# Designing a nanobody against a cyanobacterial excisionase

Target, an excisionase from Cyanophyceae: MKTSPQLVTISEASRLLGSGYSRRSILRRVDSGEWREGFEWIDDRRAGAANRQIKINLTAVNEWRVKPAAKR

Starting nanobody: EVQLQASGGGLVQAGGSLRLSCAASGRTEGVRYMAWFRQAPGKEREFVTAINLNTGRKSYTDSVKGRFTISRDNAKNTVYLEMNSLKPEDTAVYYCATNLFELDKNGRVGALEDYWGQGTQVTVSS

A model of the two together, with the target as the first chain:
Amino acid sequence: MKTSPQLVTISEASRLLGSGYSRRSILRRVDSGEWREGFEWIDDRRAGAANRQIKINLTAVNEWRVKPAAKR
Amino acid sequence: EVQLQASGGGLVQAGGSLRLSCAASGRTEGVRYMAWFRQAPGKEREFVTAINLNTGRKSYTDSVKGRFTISRDNAKNTVYLEMNSLKPEDTAVYYCATNLFELDKNGRVGALEDYWGQGTQVTVSS
């Protein structure tokens, strides 16, 4: 049986991930491509909307975090 | 549920090209992303690329950037993966997926068989 991903706002992600994951640090990872759109994060905007609405996939981020740095 | 059919794999020499297709059928109303993953022998499945079906924005894992292109048809029911400048390390079974967030019971990106699609084998000879 599959589980739904934990999609949270950037603020919620910062709170839940803790040290090293300020809102600014999360945005840096999103904007740099360290976290990949469609995997670690999505743009949850409605079709046609002008402004992005970033949601973090905590499940994917937690998977990313446990990998050795050389494999990230 | 959405049903996915990946096709287009094969054997190709290094430096060659292949085009993979992924056709989606069934209930597609909630599909926001379509993506490709791959699994090489002895390795875990890895993310390759995704396209946001609403904005057209694409993302690629670093090892394929500049060589692979994801695209979609006008009806957004089929996505393609154009693979150029292929390398032996691209050898893998390629899987397509929708809604990149379906995970197994342990919270990991699950076996892609759980998405009702079989992968397509890509083999790149040196």

The site combines hydrophobic target residues (Leu7, Phe39, Ile42) with charged loops (Arg36, Glu37 and Asp43 to Arg46). Numbering runs sequentially along each chain, without an antibody scheme. All structures are predicted, and each mutation's effect is inferred from the modelled interface rather than measured. Each step modifies the parent, the best design so far.

## Step 1

Problem: What does Tyr33Ile in CDR1 do?

Solution: The modelled interaction gets weaker. Tyr33 hydrogen-bonds to the target's Glu37 and Asp43 backbone and packs against Glu37, Gly38 and Ile42. Isoleucine lacks its reach and hydroxyl, which this parent may need, and the variant cannot be placed reliably.

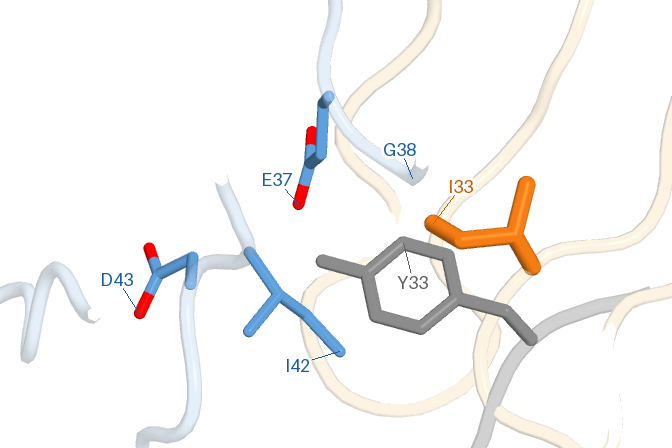
Tyr33Ile (old side chain gray, new orange) with target Glu37, Gly38, Ile42 and Asp43 (blue). Throughout, dashed lines are the polar contacts of just the one model drawn; a bond that most other predictions lack is treated as absent in the text.

## Step 2

Problem: How does Asn99Gly in CDR3 fare?

Solution: It comes out behind in the prediction, with no dependable binding geometry. Asn99 has no persistent target contact, so any effect is probably indirect, perhaps through loop flexibility.

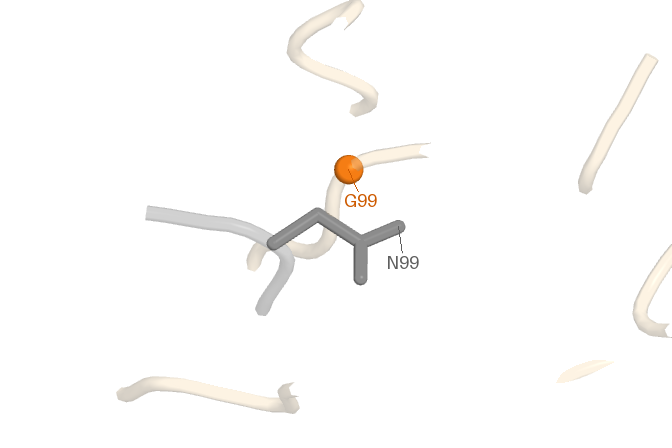
Asn99Gly, with no target residue close enough to draw.

## Step 3

Problem: What follows from Glu113Tyr in CDR3?

Solution: The modelled interaction gets much stronger, and this variant becomes the parent. Glu113 has no lasting contact, whereas tyrosine packs against the target's Gly38 and hydrogen-bonds to its backbone. Glycine leaves the backbone exposed, which plausibly suits a flat ring. The nanobody also shifts, and its Leu112 meets the target's Phe39.

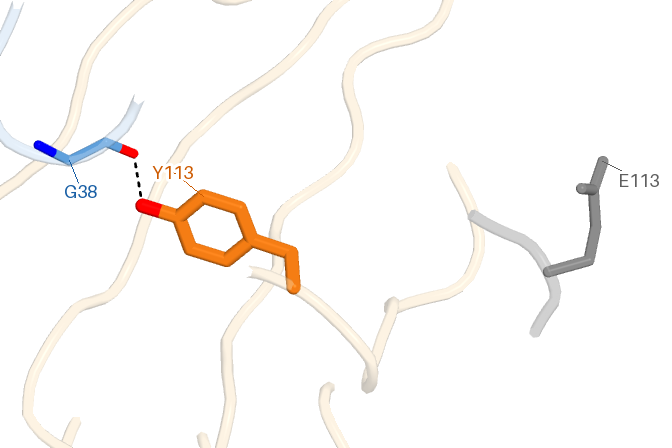
Glu113Tyr with target Gly38, the old binder laid onto the new pose.

## Step 4

Problem: What does Tyr33Ile do in this parent?

Solution: It is predicted to be tolerated, scoring about level, and the parent stays. Isoleucine retains only the packing on target Ile42. In CDR2, Asn52 and Asn54 gain hydrogen bonds to the target backbone at Asp43 and Arg45, and Thr55 packs against Arg45. These contacts, with Tyr113 now present, may offset the loss.

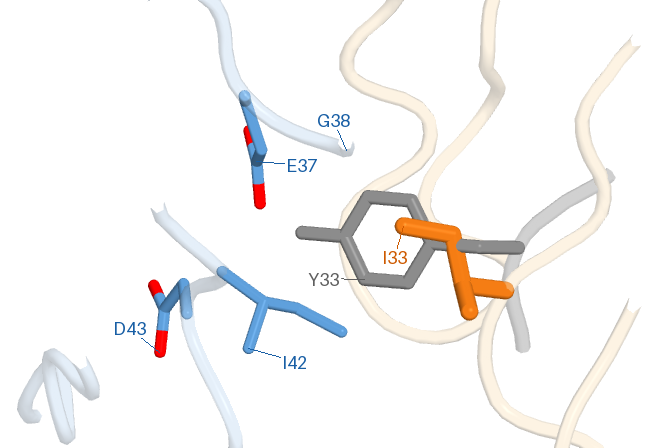
Tyr33Ile with target Glu37, Gly38, Ile42 and Asp43.

## Step 5

Problem: How do Arg32Gln, Tyr33His, Ser59Gly and Gly110Ile, spanning all three CDRs, fare together?

Solution: They score far below the parent, and the model settles on no clear arrangement. Glutamine cannot keep Arg32's salt bridge to target Asp44, histidine shortens the reach at 33, glycine removes a side chain beside target Arg36 and Glu37, and Ile110 adds bulk near target Pro5. No single cause is isolated.

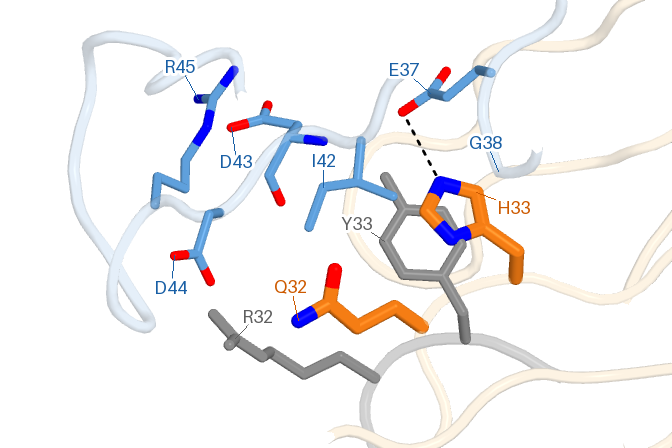
Tyr33His and Arg32Gln with target Glu37, Gly38 and Ile42 to Arg45.

## Step 6

Problem: What happens with Tyr33Val in CDR1 plus Phe101Pro, Ala111Lys and Tyr113Asp in CDR3?

Solution: The set is predicted to be severely damaging, leaving the placement uncertain. It removes three rings that between them cover the target's Leu7, Glu37, Gly38 and Ile42, and adds a charge near its Pro5. Lost packing is a plausible cause.

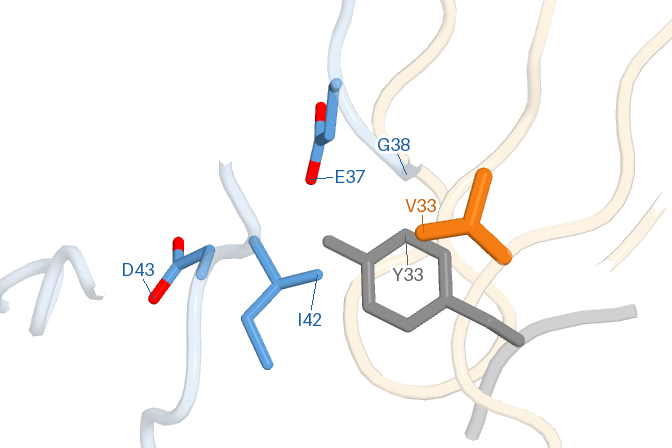
Tyr33Val with target Glu37, Gly38, Ile42 and Asp43.

## Step 7

Problem: What is the effect of Tyr33Glu in CDR1?

Solution: The modelled interaction gets much weaker, and no reliable complex emerges. Glutamate would put negative charge near the target's Glu37 and Asp43 and against hydrophobic Ile42. Since this parent tolerates isoleucine, charge is a likelier cause than loss of the ring.

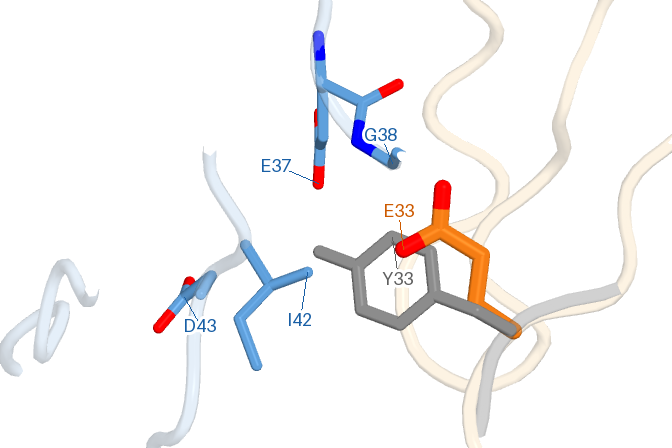
Tyr33Glu laid onto the parent's pose, with target Glu37, Gly38, Ile42 and Asp43.

## Step 8

Problem: How do Asn52Arg, Arg57Lys and Ser59Thr in CDR2 fare with Phe101Tyr in CDR3?

Solution: They come out behind in the prediction. Lys57 keeps the salt bridge to target Glu37, and Thr59 keeps serine's contacts. Arg52 trades a hydrogen bond to Glu37 for one to the Asp43 backbone, but nears the target's Arg45, where repulsion may cost it. Tyr101 leaves target Leu7 and Ile42 for Asp44. The individual effects cannot be separated.

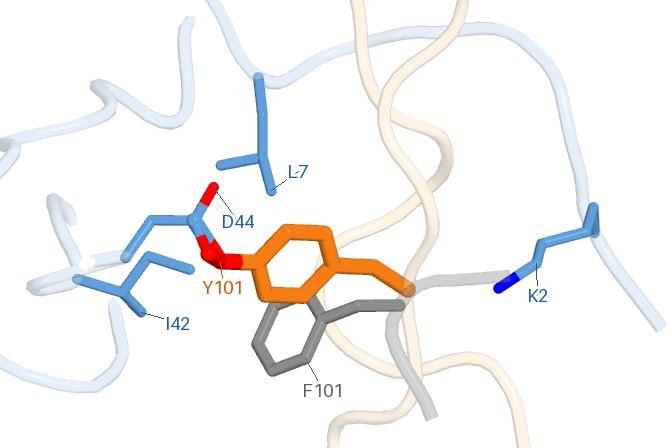
Phe101Tyr with target Lys2, Leu7, Ile42 and Asp44.

## Step 9

Problem: What comes of Ser59Lys in CDR2 with Asp104Lys, Gly110Ile and Leu112Met in CDR3?

Solution: The variant scores far below the parent and cannot be positioned with confidence. Lys59 might be repelled by target Arg36, Ile110 might crowd the target's N-terminus, and Met112 might disturb leucine's fit against target Leu7, Phe39 and Ile42. Asp104 has no regular contact to lose.

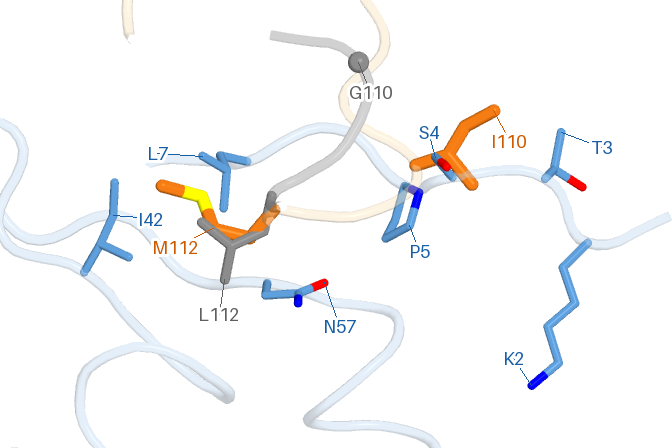
Leu112Met and Gly110Ile laid onto the parent's pose, with target Lys2 to Pro5, Leu7, Ile42 and Asn57.

## Step 10

Problem: What does Tyr113Asn in CDR3 do?

Solution: It is predicted to be strongly damaging. Asparagine keeps neither contact with target Gly38, and the nanobody shifts. Framework residues Phe47 and Thr61 lose target Arg36, and Ser59 stops packing on target Glu37. The CDR2 contacts from step 4 appear but evidently cannot compensate. With both glutamate and asparagine behind tyrosine, the ring seems important.

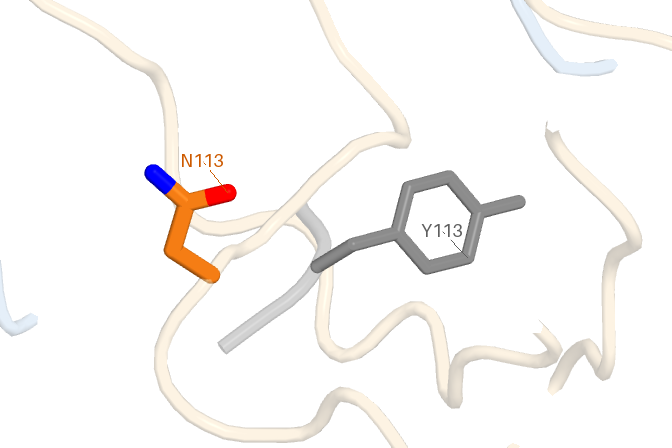
Tyr113Asn, the old binder laid onto the new pose, with no target residue close enough to draw.

## Step 11

Problem: How does Ser59Glu in CDR2 compare?

Solution: The modelled interaction barely changes, so the parent stays. Like serine, glutamate packs against target Arg36 and Glu37 and hydrogen-bonds to the Glu37 backbone, forming no salt bridge. Elsewhere, Asn54 gains a bond to the target's Arg45 backbone, and Phe101 moves from target Leu7 and Ile42 to Asp44 at no net cost.

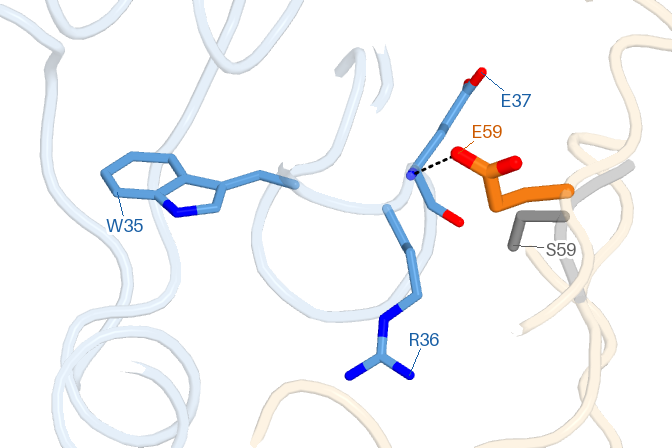
Ser59Glu with target Trp35, Arg36 and Glu37.

## Step 12

Problem: What is the effect of Arg32Lys in CDR1?

Solution: It comes out about even in the prediction and is not kept. Lysine preserves the positive charge and the salt bridge to target Asp44, while the hydrogen bond moves from the target's Arg45 backbone to that of Asp44.

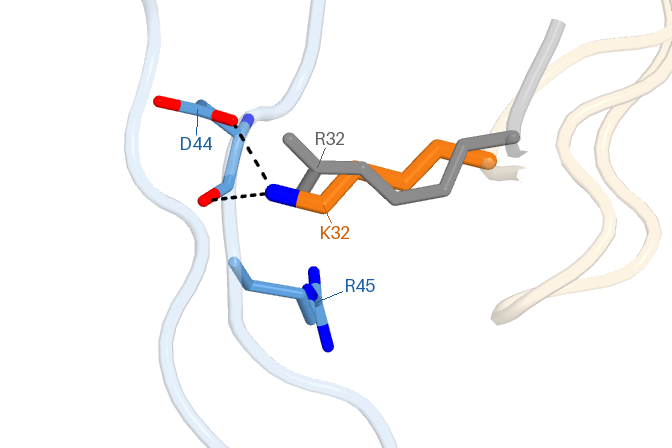
Arg32Lys with target Asp44 and Arg45.

## Step 13

Problem: What happens when Val31Ile, Arg32Gly and Tyr33Ile in CDR1 join Asn99Gly in CDR3?

Solution: The set is predicted to be advantageous, and all four mutations pass into the new parent. Position 32 loses target Asp44 and Arg45, Ile33 touches only Ile42, and positions 31 and 99 still make no stable contact. Asn52, Asn54 and Thr55 engage target Asp43 and Arg45, while Phe101 leaves Leu7.

Those CDR2 contacts also arise in step 4 without a gain, so they do not fully explain this one. No mutation can take sole credit, and two of them score below the starting design when made in it singly, so context appears to matter.

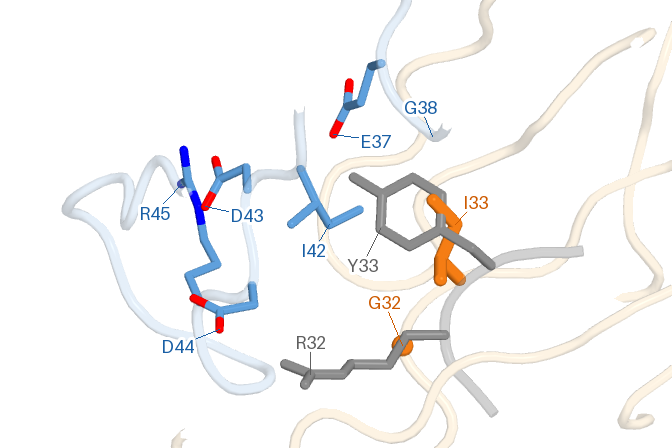
Tyr33Ile and Arg32Gly with target Glu37, Gly38 and Ile42 to Arg45.

## Step 14

Problem: How does Met34Arg in CDR1 fare?

Solution: It scores below the parent. Neither side chain holds a target contact, though Phe101 loses target Asp43 and Val109 gains target Leu7. This position usually faces a nanobody's core, where a charge could unsettle the loops.

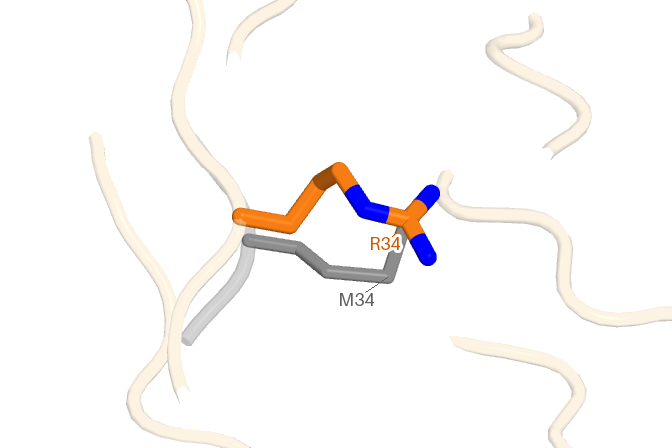
Met34Arg, with no target residue close enough to draw.

## Step 15

Problem: What follows from Ile33Ser, Asn52Asp, Asn54Trp and Gly110Ile, across all three CDRs?

Solution: The modelled interaction gets far weaker, with no trustworthy placement. Serine offers target Ile42 little hydrophobic surface, and Asp52 brings negative charge toward target Glu37 and Asp43. Bulky Trp54 replaces a hydrogen-bond partner of the Arg45 backbone, and Ile110 may crowd target Pro5. Any could contribute.

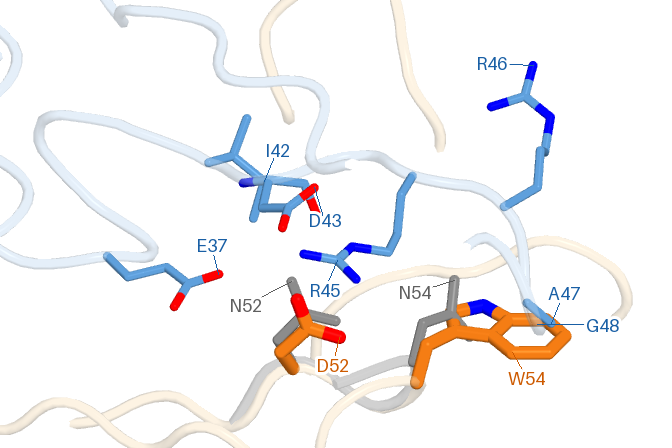
Asn54Trp and Asn52Asp laid onto the parent's pose, with target Glu37, Ile42, Asp43 and Arg45 to Gly48.

## Step 16

Problem: What comes of Leu53Val in CDR2 with Phe101Gly, Asn106Tyr and Leu112Gly in CDR3?

Solution: The variant falls far behind in the prediction, its orientation unresolved. The glycines remove Phe101's packing on target Ile42 to Asp44 and Leu112's on target Leu7 and Ile42. This is the likeliest cause, though unproven, since Leu53 and Asn106 have little or no contact.

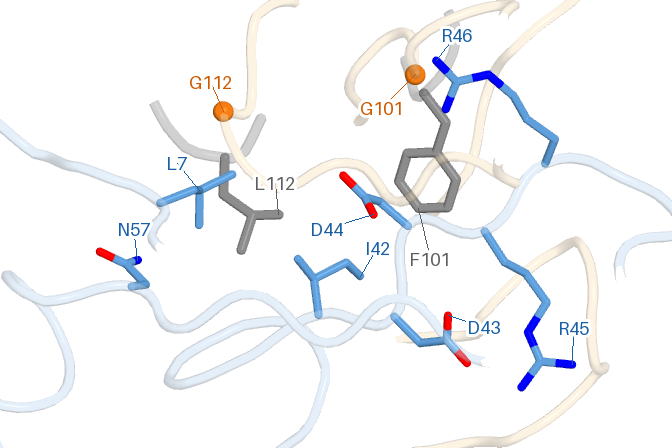
Leu112Gly and Phe101Gly laid onto the parent's pose, with target Leu7, Ile42 to Arg46 and Asn57.

## The resulting design

The best design, from step 13, carries Val31Ile, Arg32Gly, Tyr33Ile, Asn99Gly and Glu113Tyr. It scores far above the start, and its predicted interface is moderately confident.

Final nanobody: EVQLQASGGGLVQAGGSLRLSCAASGRTEGIGIMAWFRQAPGKEREFVTAINLNTGRKSYTDSVKGRFTISRDNAKNTVYLEMNSLKPEDTAVYYCATGLFELDKNGRVGALYDYWGQGTQVTVSS

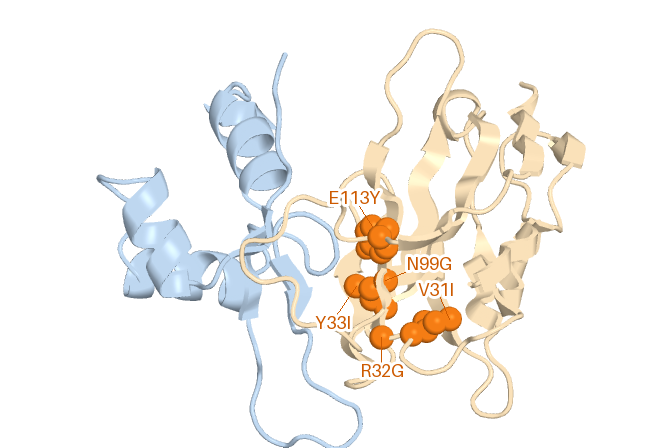
The final complex, target pale blue and binder pale orange, with side chains that differ from the start as orange spheres.

## What this target wants

The predictions most clearly favor tyrosine at binder position 113, lying against target Gly38 and hydrogen-bonding to its backbone. They also appear to favor hydrophobic cover for target Ile42, from Ile33, Phe101 and Leu112, with Leu112 reaching Leu7 too. Framework Phe37 and Phe47 cover target Phe39.

The preferred model meets the charged loops with polar side chains: Asn52 and Asn54 bond to the target backbone at Asp43 and Arg45, Arg57 pairs with Glu37, and Thr61 bonds to Arg36. Position 59 accepts serine or glutamate, and the final design does without a salt bridge from position 32.

The predictions disfavor glutamate at 33, arginine at 34, and glutamate or asparagine at 113. Stripping the side chains at 101 and 112 or adding bulk at 110 also looks risky, although that evidence comes only from combined mutations.